# Shaping a minibinder for an Enterococcus thioesterase family protein

The target is a thioesterase family protein from Enterococcus, and the sequence here may be just one domain of it. Its site combines an exposed beta strand edge with neighbouring helices and loops. A 73-residue minibinder lays its second strand along that edge and rests a helix on the surface beside it.

Target sequence: MRQKQFTVTKDLTAEKMGSGGLAVLATPAVVQMVENTCFEYLQEKQLDSTKTTVGVKFELVHLKPSKIGATITVEVDIELSQSGKTLFLFQCYEGNVVIAKGKHQRVEVKTADFLNQL

Starting binder sequence: DEEKAKFEVKFHIKYEENGIKREIIINELTEKELSKKEVLEFIKGIAQEIRNFFKKNGLPILSLFREKEKRKQ

Predicted structure:
């Protein structure tokens, strides 16, 4: 299990219907926060500097908006890890309120092979 | 004529980048009751923020790889 905190900055927001005209944390930014947390968790455990992971599936329920300045805690847990594939369960909190949850799958790749497709 | 309800709105995005197939499933739950007109604006807003975010930041995690490692000079 790994946690990481993020502050909702203006560049992570979008105006949504029902927000009273206020910019709130964009749903794709939640995807970015969770992927970053999962990525870092796997890289910290990776002993082979020629390898990285890439996200292949992301499933999210975004439950509640968050305002600029809010602190979001991303909590990720490895549900299954096998053959270079890792399935994460995640929850995101603002205070003690769950604002998003879901699953994320990452696969291990050789960094050079991935970048050679440029 | 403005009946309101709570909605669950689901976006399912499939794409391929750099030979890797990716899939993103987003469920947005409206906590407030919305009219039909309001839910349409809600859907448009989410679609626009998805488009704008990917345009600005690239795809999640793959944007870390857009800074090319130079293989040839």
């Amino acid at each position: 299990m790994r946690q990481k905190q993020f502050t909702v900055t203006k560049d992570l927001t979008a105006e949504k219907m029902g927000s009273g005209g206020l910019a709130v944390l964009a749903t794709p930014a939640v995807v970015q926060m969770v992927e970053n947390t999962c990525f870092e968790y796997l890289q910290e455990k990776q002993l082979d500097s020629t390898k990285t992971t890439v996200g292949v599936k992301f499933e999210l329920v975004h439950l509640k908006p968050s305002k600029i300045g809010a602190t979001i805690t991303v909590e990720v847990d490895i549900e299954l890890s096998q053959s270079g594939k890792t399935l994460f369960l995640f929850q995101c909190y603002e205070g003690n309120v769950v604002i998003a949850k879901g699953k994320h799958q990452r696969v291990e790749v050789k960094t050079a092979d991935f970048l050679n497709q440029l | 004529d403005e009946e309101k309800a709570k909605f669950e709105v689901k976006f399912h995005i499939k794409y391929e980048e750099n030979g890797i197939k990716r899939e993103i499933i987003i469920n947005e739950l409206t906590e407030k009751e919305l009219s039909k007109k309001e839910v349409l604006e809600f859907i448009k807003g989410i679609a626009q923020e998805i488009r704008n975010f990917f345009k600005k930041n690239g795809l999640p995690i793959l944007s870390l790889f857009r800074e090319k490692e130079k293989r040839k000079q």

All structures and outcomes here are computed predictions, and none has been confirmed by experiment. Each trial alters the running best, which at first is the starting design. Target residues are always marked as such, and all others belong to the binder.

## The paired strand and its surroundings

What happens with N27Y and F54Y? N27 forms backbone hydrogen bonds with target L60 and H62 and lies against target V61, while F54, on the helix, only grazes target P28.

Predicted binding is essentially unchanged, so the starting design stays. Y27 keeps the backbone bonds and adds contact with target E59, and Y54 settles against target P28. Elsewhere, a hydrogen bond to target D11 appears and one to target Q117 goes. Position 27 may be tolerant because its hydrogen bonds come from the main chain.

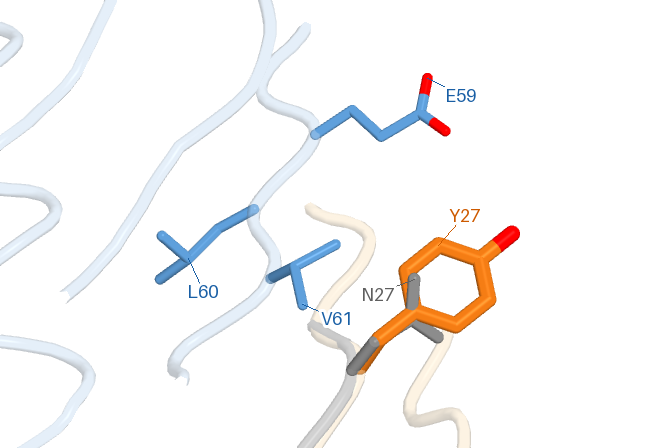
N27Y beside target E59, L60 and V61, with the old side chain gray, the new one orange and target residues blue. The close-ups each come from a single predicted structure, whose polar contacts are dashed; the text counts only contacts that most of the models share.

How does the design respond to K21F and L62I? K21 just brushes target V56, and L62, on the third strand, has no lasting contact with the target.

By the model, it is about as likely to bind, and neither change is kept. F21 and I62 stay as peripheral as their predecessors, and the loop at N18 and G19 lets go of target Q117. Added hydrophobic surface probably offers little where nothing buries it.

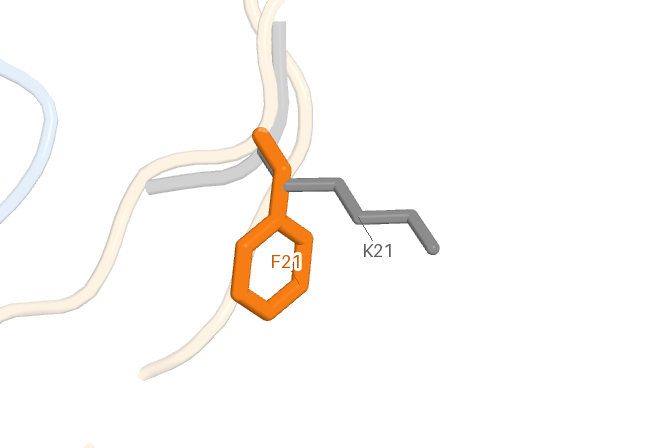
K21F, with no target residue near enough to be drawn.

What about I26N with F53L? I26 rests on target T27, and F53 reaches from the helix to target P28, A29 and Q32.

Predicted binding is greatly reduced, and the running best stands. The variant cannot be placed reliably, so there are no new contacts to read. A polar residue at 26 and a smaller one at 53 may loosen the packing around target T27 and P28, though their effects cannot be separated.

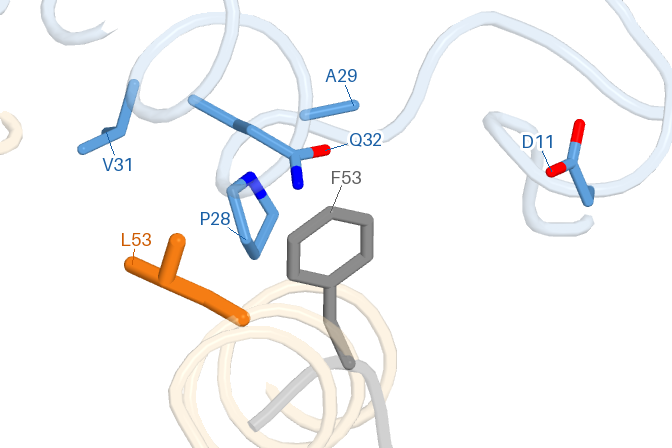
F53L laid onto the earlier design's pose, near target D11, P28, A29, V31 and Q32.

Where do R22K and I46K lead? R22 forms a salt bridge with target E35 and lies against target G55, hydrogen bonding to its backbone. I46, on the helix, makes no consistent target contact.

This design is more likely to bind, by the model, and becomes the running best. K22 holds on to target G55 but lacks the salt bridge, and K46 hydrogen bonds to target T27. The binder shifts, bringing N52 and F53 onto target M17 while giving up contacts with target Q117 and the salt bridge from E28 to target K16. The new helix contacts plausibly outweigh those losses, but neither change can take the credit alone.

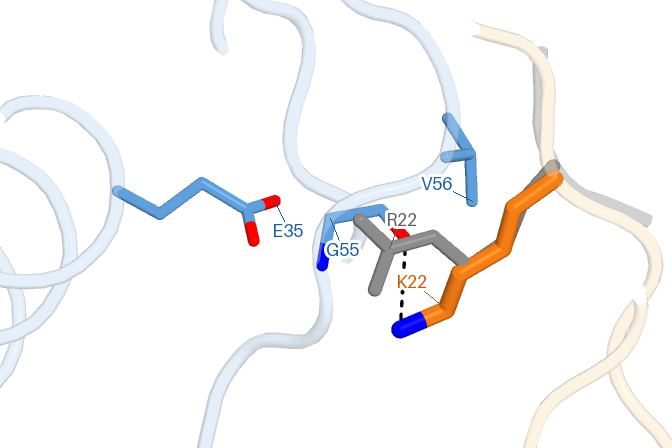
R22K beside target E35, G55 and V56.

What if arginine returns through K22R, together with E23K? K22 touches target G55, and E23 pairs its backbone with target V56 and F58.

Predicted binding is reduced, so K22 and E23 remain. R22 recovers the salt bridge with target E35 but leaves target G55, and K23 preserves the pairing. E28 slips off target H62, and E49 off target A26 and T27. These losses may explain the result, as may a new positive charge near target K57.

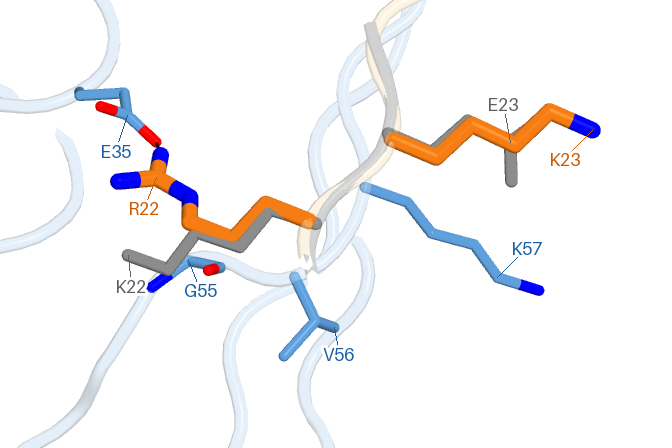
E23K and K22R with target E35, G55, V56 and K57.

At the strand's other end, what do N27E and L29P do? N27 pairs with target L60 and H62 and touches target V61, while L29 leans on target V61 and L63.

Predicted binding is improved, and both changes are carried forward. E27 makes the same contacts as N27, and P29 retains only target L63, so the contacts do not explain the gain. Proline might steady the end of the strand by restricting its backbone.

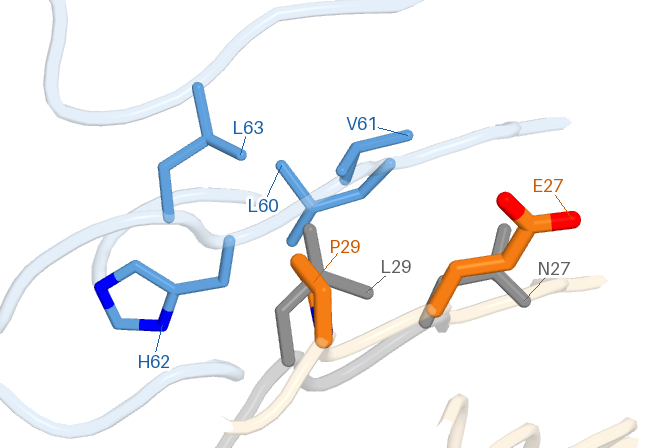
N27E and L29P along target L60, V61, H62 and L63.

## The helix face and the middle of the strand

How do E49A and K56P play out in the helix? E49 nestles against target A14, A26 and P28 and hydrogen bonds to the backbone of target T27. K56 only skims target D11 and K16.

The variant is far less likely to bind, by the model, and is dropped. No dependable arrangement of the complex emerges. Alanine lacks glutamate's reach and side-chain hydrogen bonding, and proline can disrupt a helix, so either change could be responsible.

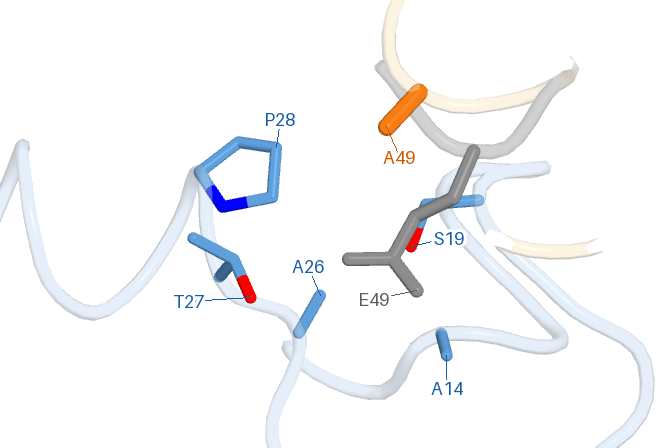
E49A among target A14, S19, A26, T27 and P28.

What follows from I25V and F53K? I25 pairs with target F58 and L60 and touches target E59. F53 now sits against target M17, P28 and Q32.

Predicted binding is sharply reduced, and neither change survives. V25 keeps the pairing but loses target E59. K53 touches target P28 and hydrogen bonds to target Q32, yet leaves target M17. A flexible, charged chain is probably a poor substitute for a ring between methionine and proline, although the shorter valine may contribute.

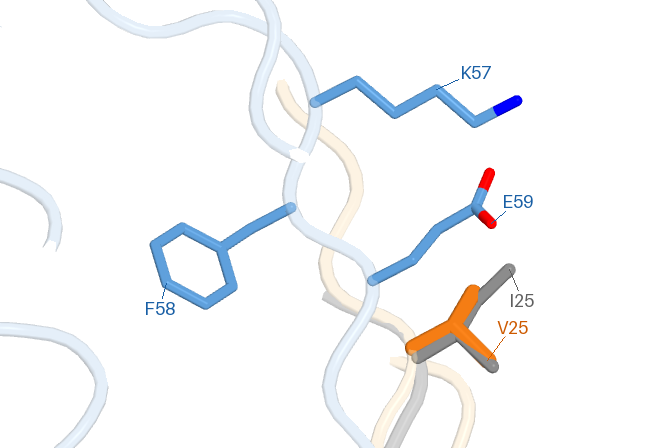
I25V next to target K57, F58 and E59.

What is the effect of I26Q and E28L? I26 contacts target T27, and E28 lies against target H62.

By the model, binding becomes much less likely, and the running best holds. Q26 reaches target T27 and L60, while L28 hardly meets target H62. P29, K46 and E49 lose their respective contacts with target L63, T27 and A14. One likely cost is a polar amide in a space suited to a hydrophobic side chain.

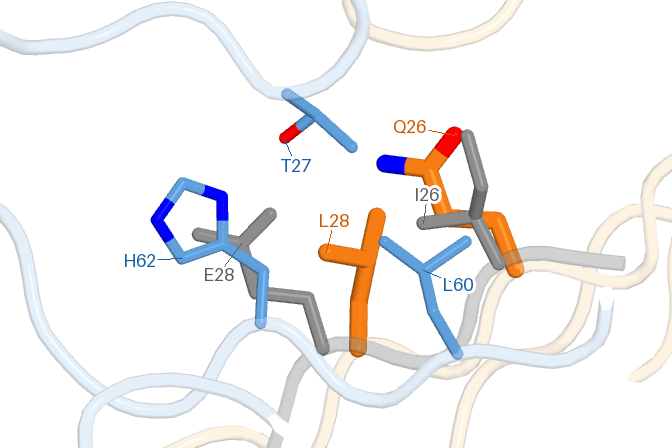
I26Q and E28L with target T27, L60 and H62.

And what of I26K with E27T? I26 again starts on target T27, while E27 pairs with target L60 and H62 and touches target V61.

Predicted binding is greatly reduced, so both are discarded. K26 contacts target T27 and L60, and the binder's new threonine loses the backbone bond to target H62. The binder moves, parting I24 from target F58 and N18 from target F114 and L118. Partly burying a charge at 26 may be what unsettles the strand.

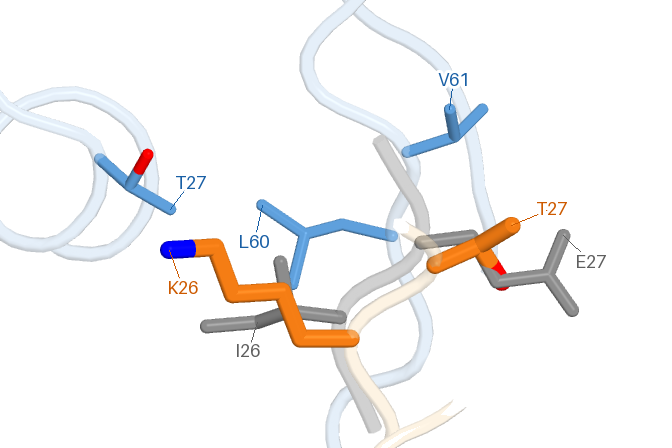
E27T and I26K near target T27, L60 and V61.

How do E23I and I24V compare with the running best? E23 pairs with target V56 and F58 and lies alongside target K57, while I24 touches target V31 and F58.

Predicted binding is about the same, and the changes are not adopted. I23 reproduces the contacts of E23. V24 keeps target F58 but loses target V31, and P29 leaves target L63. This suggests that a negative charge at 23 is dispensable and that 24 tolerates a smaller hydrophobic residue.

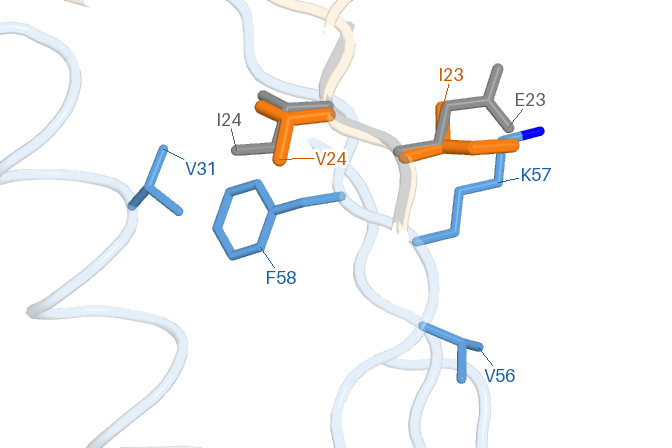
E23I and I24V with target V31, V56, K57 and F58.

What does I26N do when paired with F53I? I26 meets target T27, and F53 covers target M17, P28 and Q32.

The design is far less likely to bind, by the model, and is set aside. Its position on the target is too uncertain to describe. As with the earlier pairing of I26N and F53L, polarity at 26, the missing ring at 53, or both could be the cause.

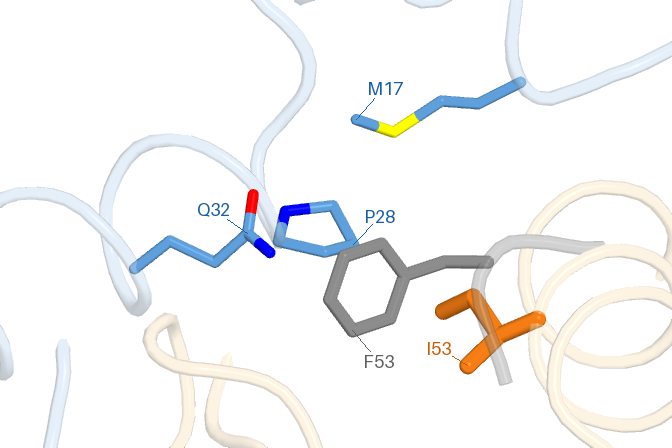
F53I laid onto the earlier design's pose, beside target M17, P28 and Q32.

What comes of E27K and F53Q? E27 contacts target L60, V61 and H62, and F53 rests on target M17, P28 and Q32.

Predicted binding is reduced, leaving the running best in place. K27 keeps those contacts and adds a salt bridge with target E59, while Q53 retains target M17 and P28 but loses target Q32. Farther off, I61 meets target E35, but K22 leaves target G55 and I24 leaves target F58. The new salt bridge apparently cannot offset the lost ring and looser strand packing.

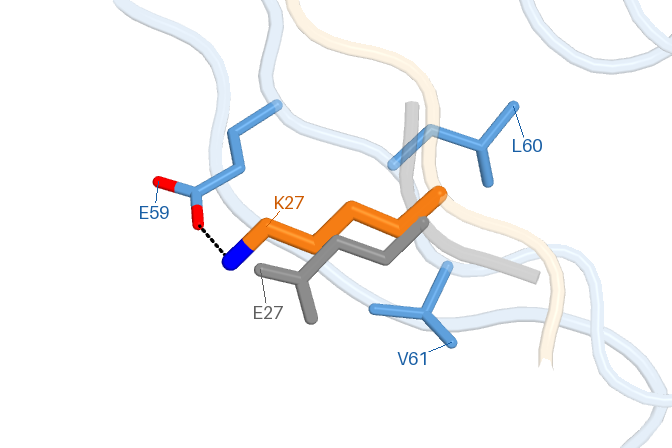
E27K beside target E59, L60 and V61.

How does the strand take E23F and E28D? E23 pairs with target V56 and F58 and touches target K57, and E28 leans on target H62.

By the model, this variant is less likely to bind, and it is not kept. F23 maintains the pairing without touching target K57, D28 only grazes target T27 and H62, and P29 loses target L63. Thinner side-chain contact at both ends of the strand is a possible reason.

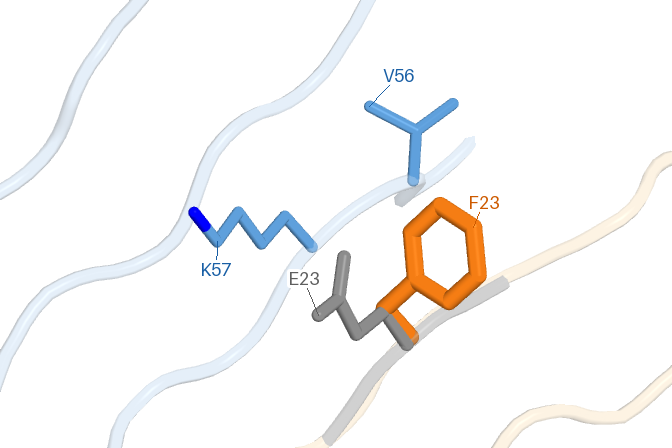
E23F next to target V56 and K57.

Back on the helix, what happens with E49P and F53I? E49 touches target A14, A26 and P28 and bonds to the backbone of target T27. F53 contacts target M17, P28 and Q32.

Predicted binding is steeply reduced, and the pair is rejected. The complex has no trustworthy geometry to inspect. Proline removes glutamate's hydrogen-bonding group and may bend the helix, while isoleucine probably covers less of the target than the ring does.

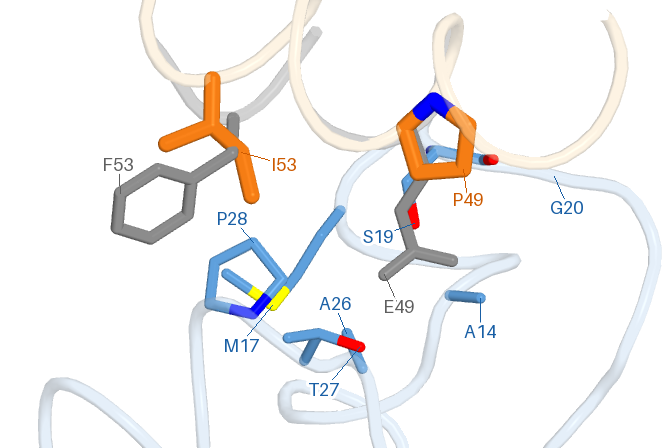
E49P and F53I among target A14, M17, S19, A26, T27 and P28.

## Side chains along the strand and the adjoining loop

What do I24L and E28I bring? I24 sits against target V31 and F58, and E28 against target H62.

Predicted binding is greatly improved, making this the running best. L24 touches the same target residues as I24, and I28 only brushes target T27 and H62. K22 gains a salt bridge with target E35, although E17 also brings its negative charge near that residue. These contacts do not fully explain so large a gain. Leucine may fit the hydrophobic patch better, or removing the charge at 28 may lower the cost of shedding water.

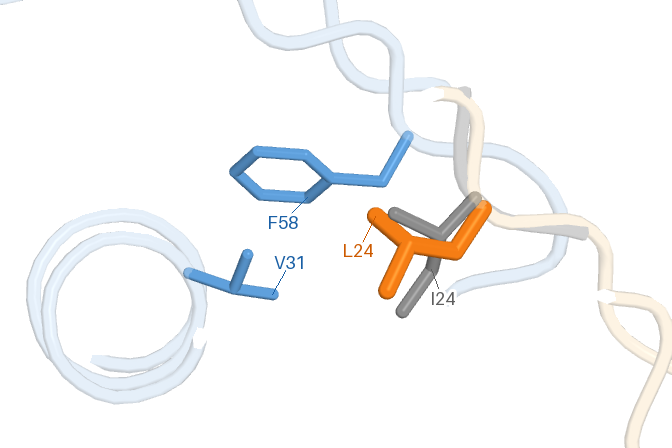
I24L against target V31 and F58.

What is the result of E31L and G45N? E31, in the loop after the strand, forms a salt bridge with target K64, and G45, on the helix, lightly touches target S19.

The variant is much less likely to bind, by the model, and neither change is retained. L31 loses the salt bridge and merely skims target L63, while N45 finds no stable partner. F53 and F54 gain contacts around target P28, but E49 loses its contact with that proline. The missing charge pair, or a helix nudged by the larger residue at 45, could account for the drop.

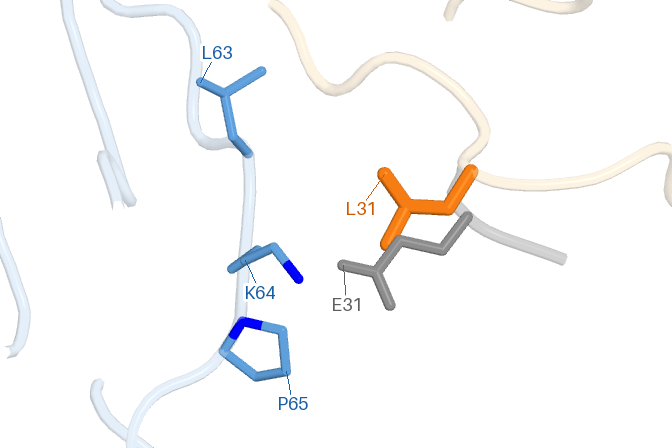
E31L near target L63, K64 and P65.

## The whole interface

The best design overall carries R22K, I24L, N27E, E28I, L29P and I46K. By the model, it is far more likely to bind than the starting design, and its interface is predicted with confidence.

Final binder sequence: DEEKAKFEVKFHIKYEENGIKKELIIEIPTEKELSKKEVLEFIKGKAQEIRNFFKKNGLPILSLFREKEKRKQ

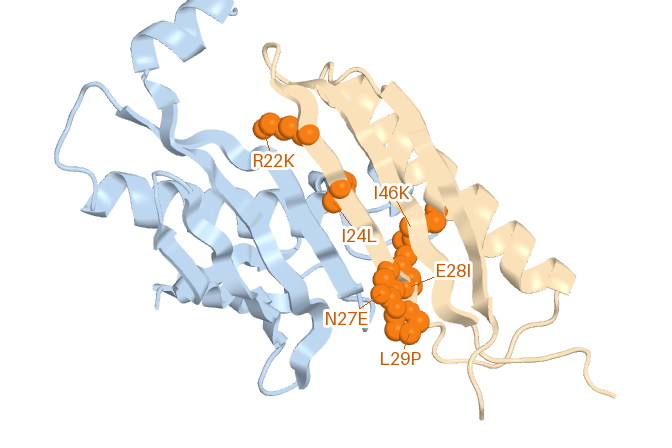
The final complex, with the target pale blue, the binder pale orange and side chains that differ from the start as orange spheres.

The predictions favor a strand whose positions 23, 25 and 27 pair through the backbone with target V56, F58, L60 and H62. Side chains at 23 and 27 have some freedom. Between them, the preference is for hydrophobic residues, with leucine at 24 against target V31 and F58 and isoleucine at 26 against target T27. Isoleucine at 28 and proline at 29 complete the favored strand, and salt bridges flank it, from K22 to target E35 and from E31 to target K64.

On the helix, the predictions favor lysine at 46 and glutamate at 49 for hydrogen bonds to target T27, asparagine at 52 against target M17, and phenylalanine at 53 across target M17, P28 and Q32.

Because the changes come in pairs, each single-position preference is an inference. With that caution, the predictions argue against polar or charged residues at 26, giving up the ring at 53, putting proline in the helix, and replacing the glutamates at 31 and 49 with nonpolar side chains.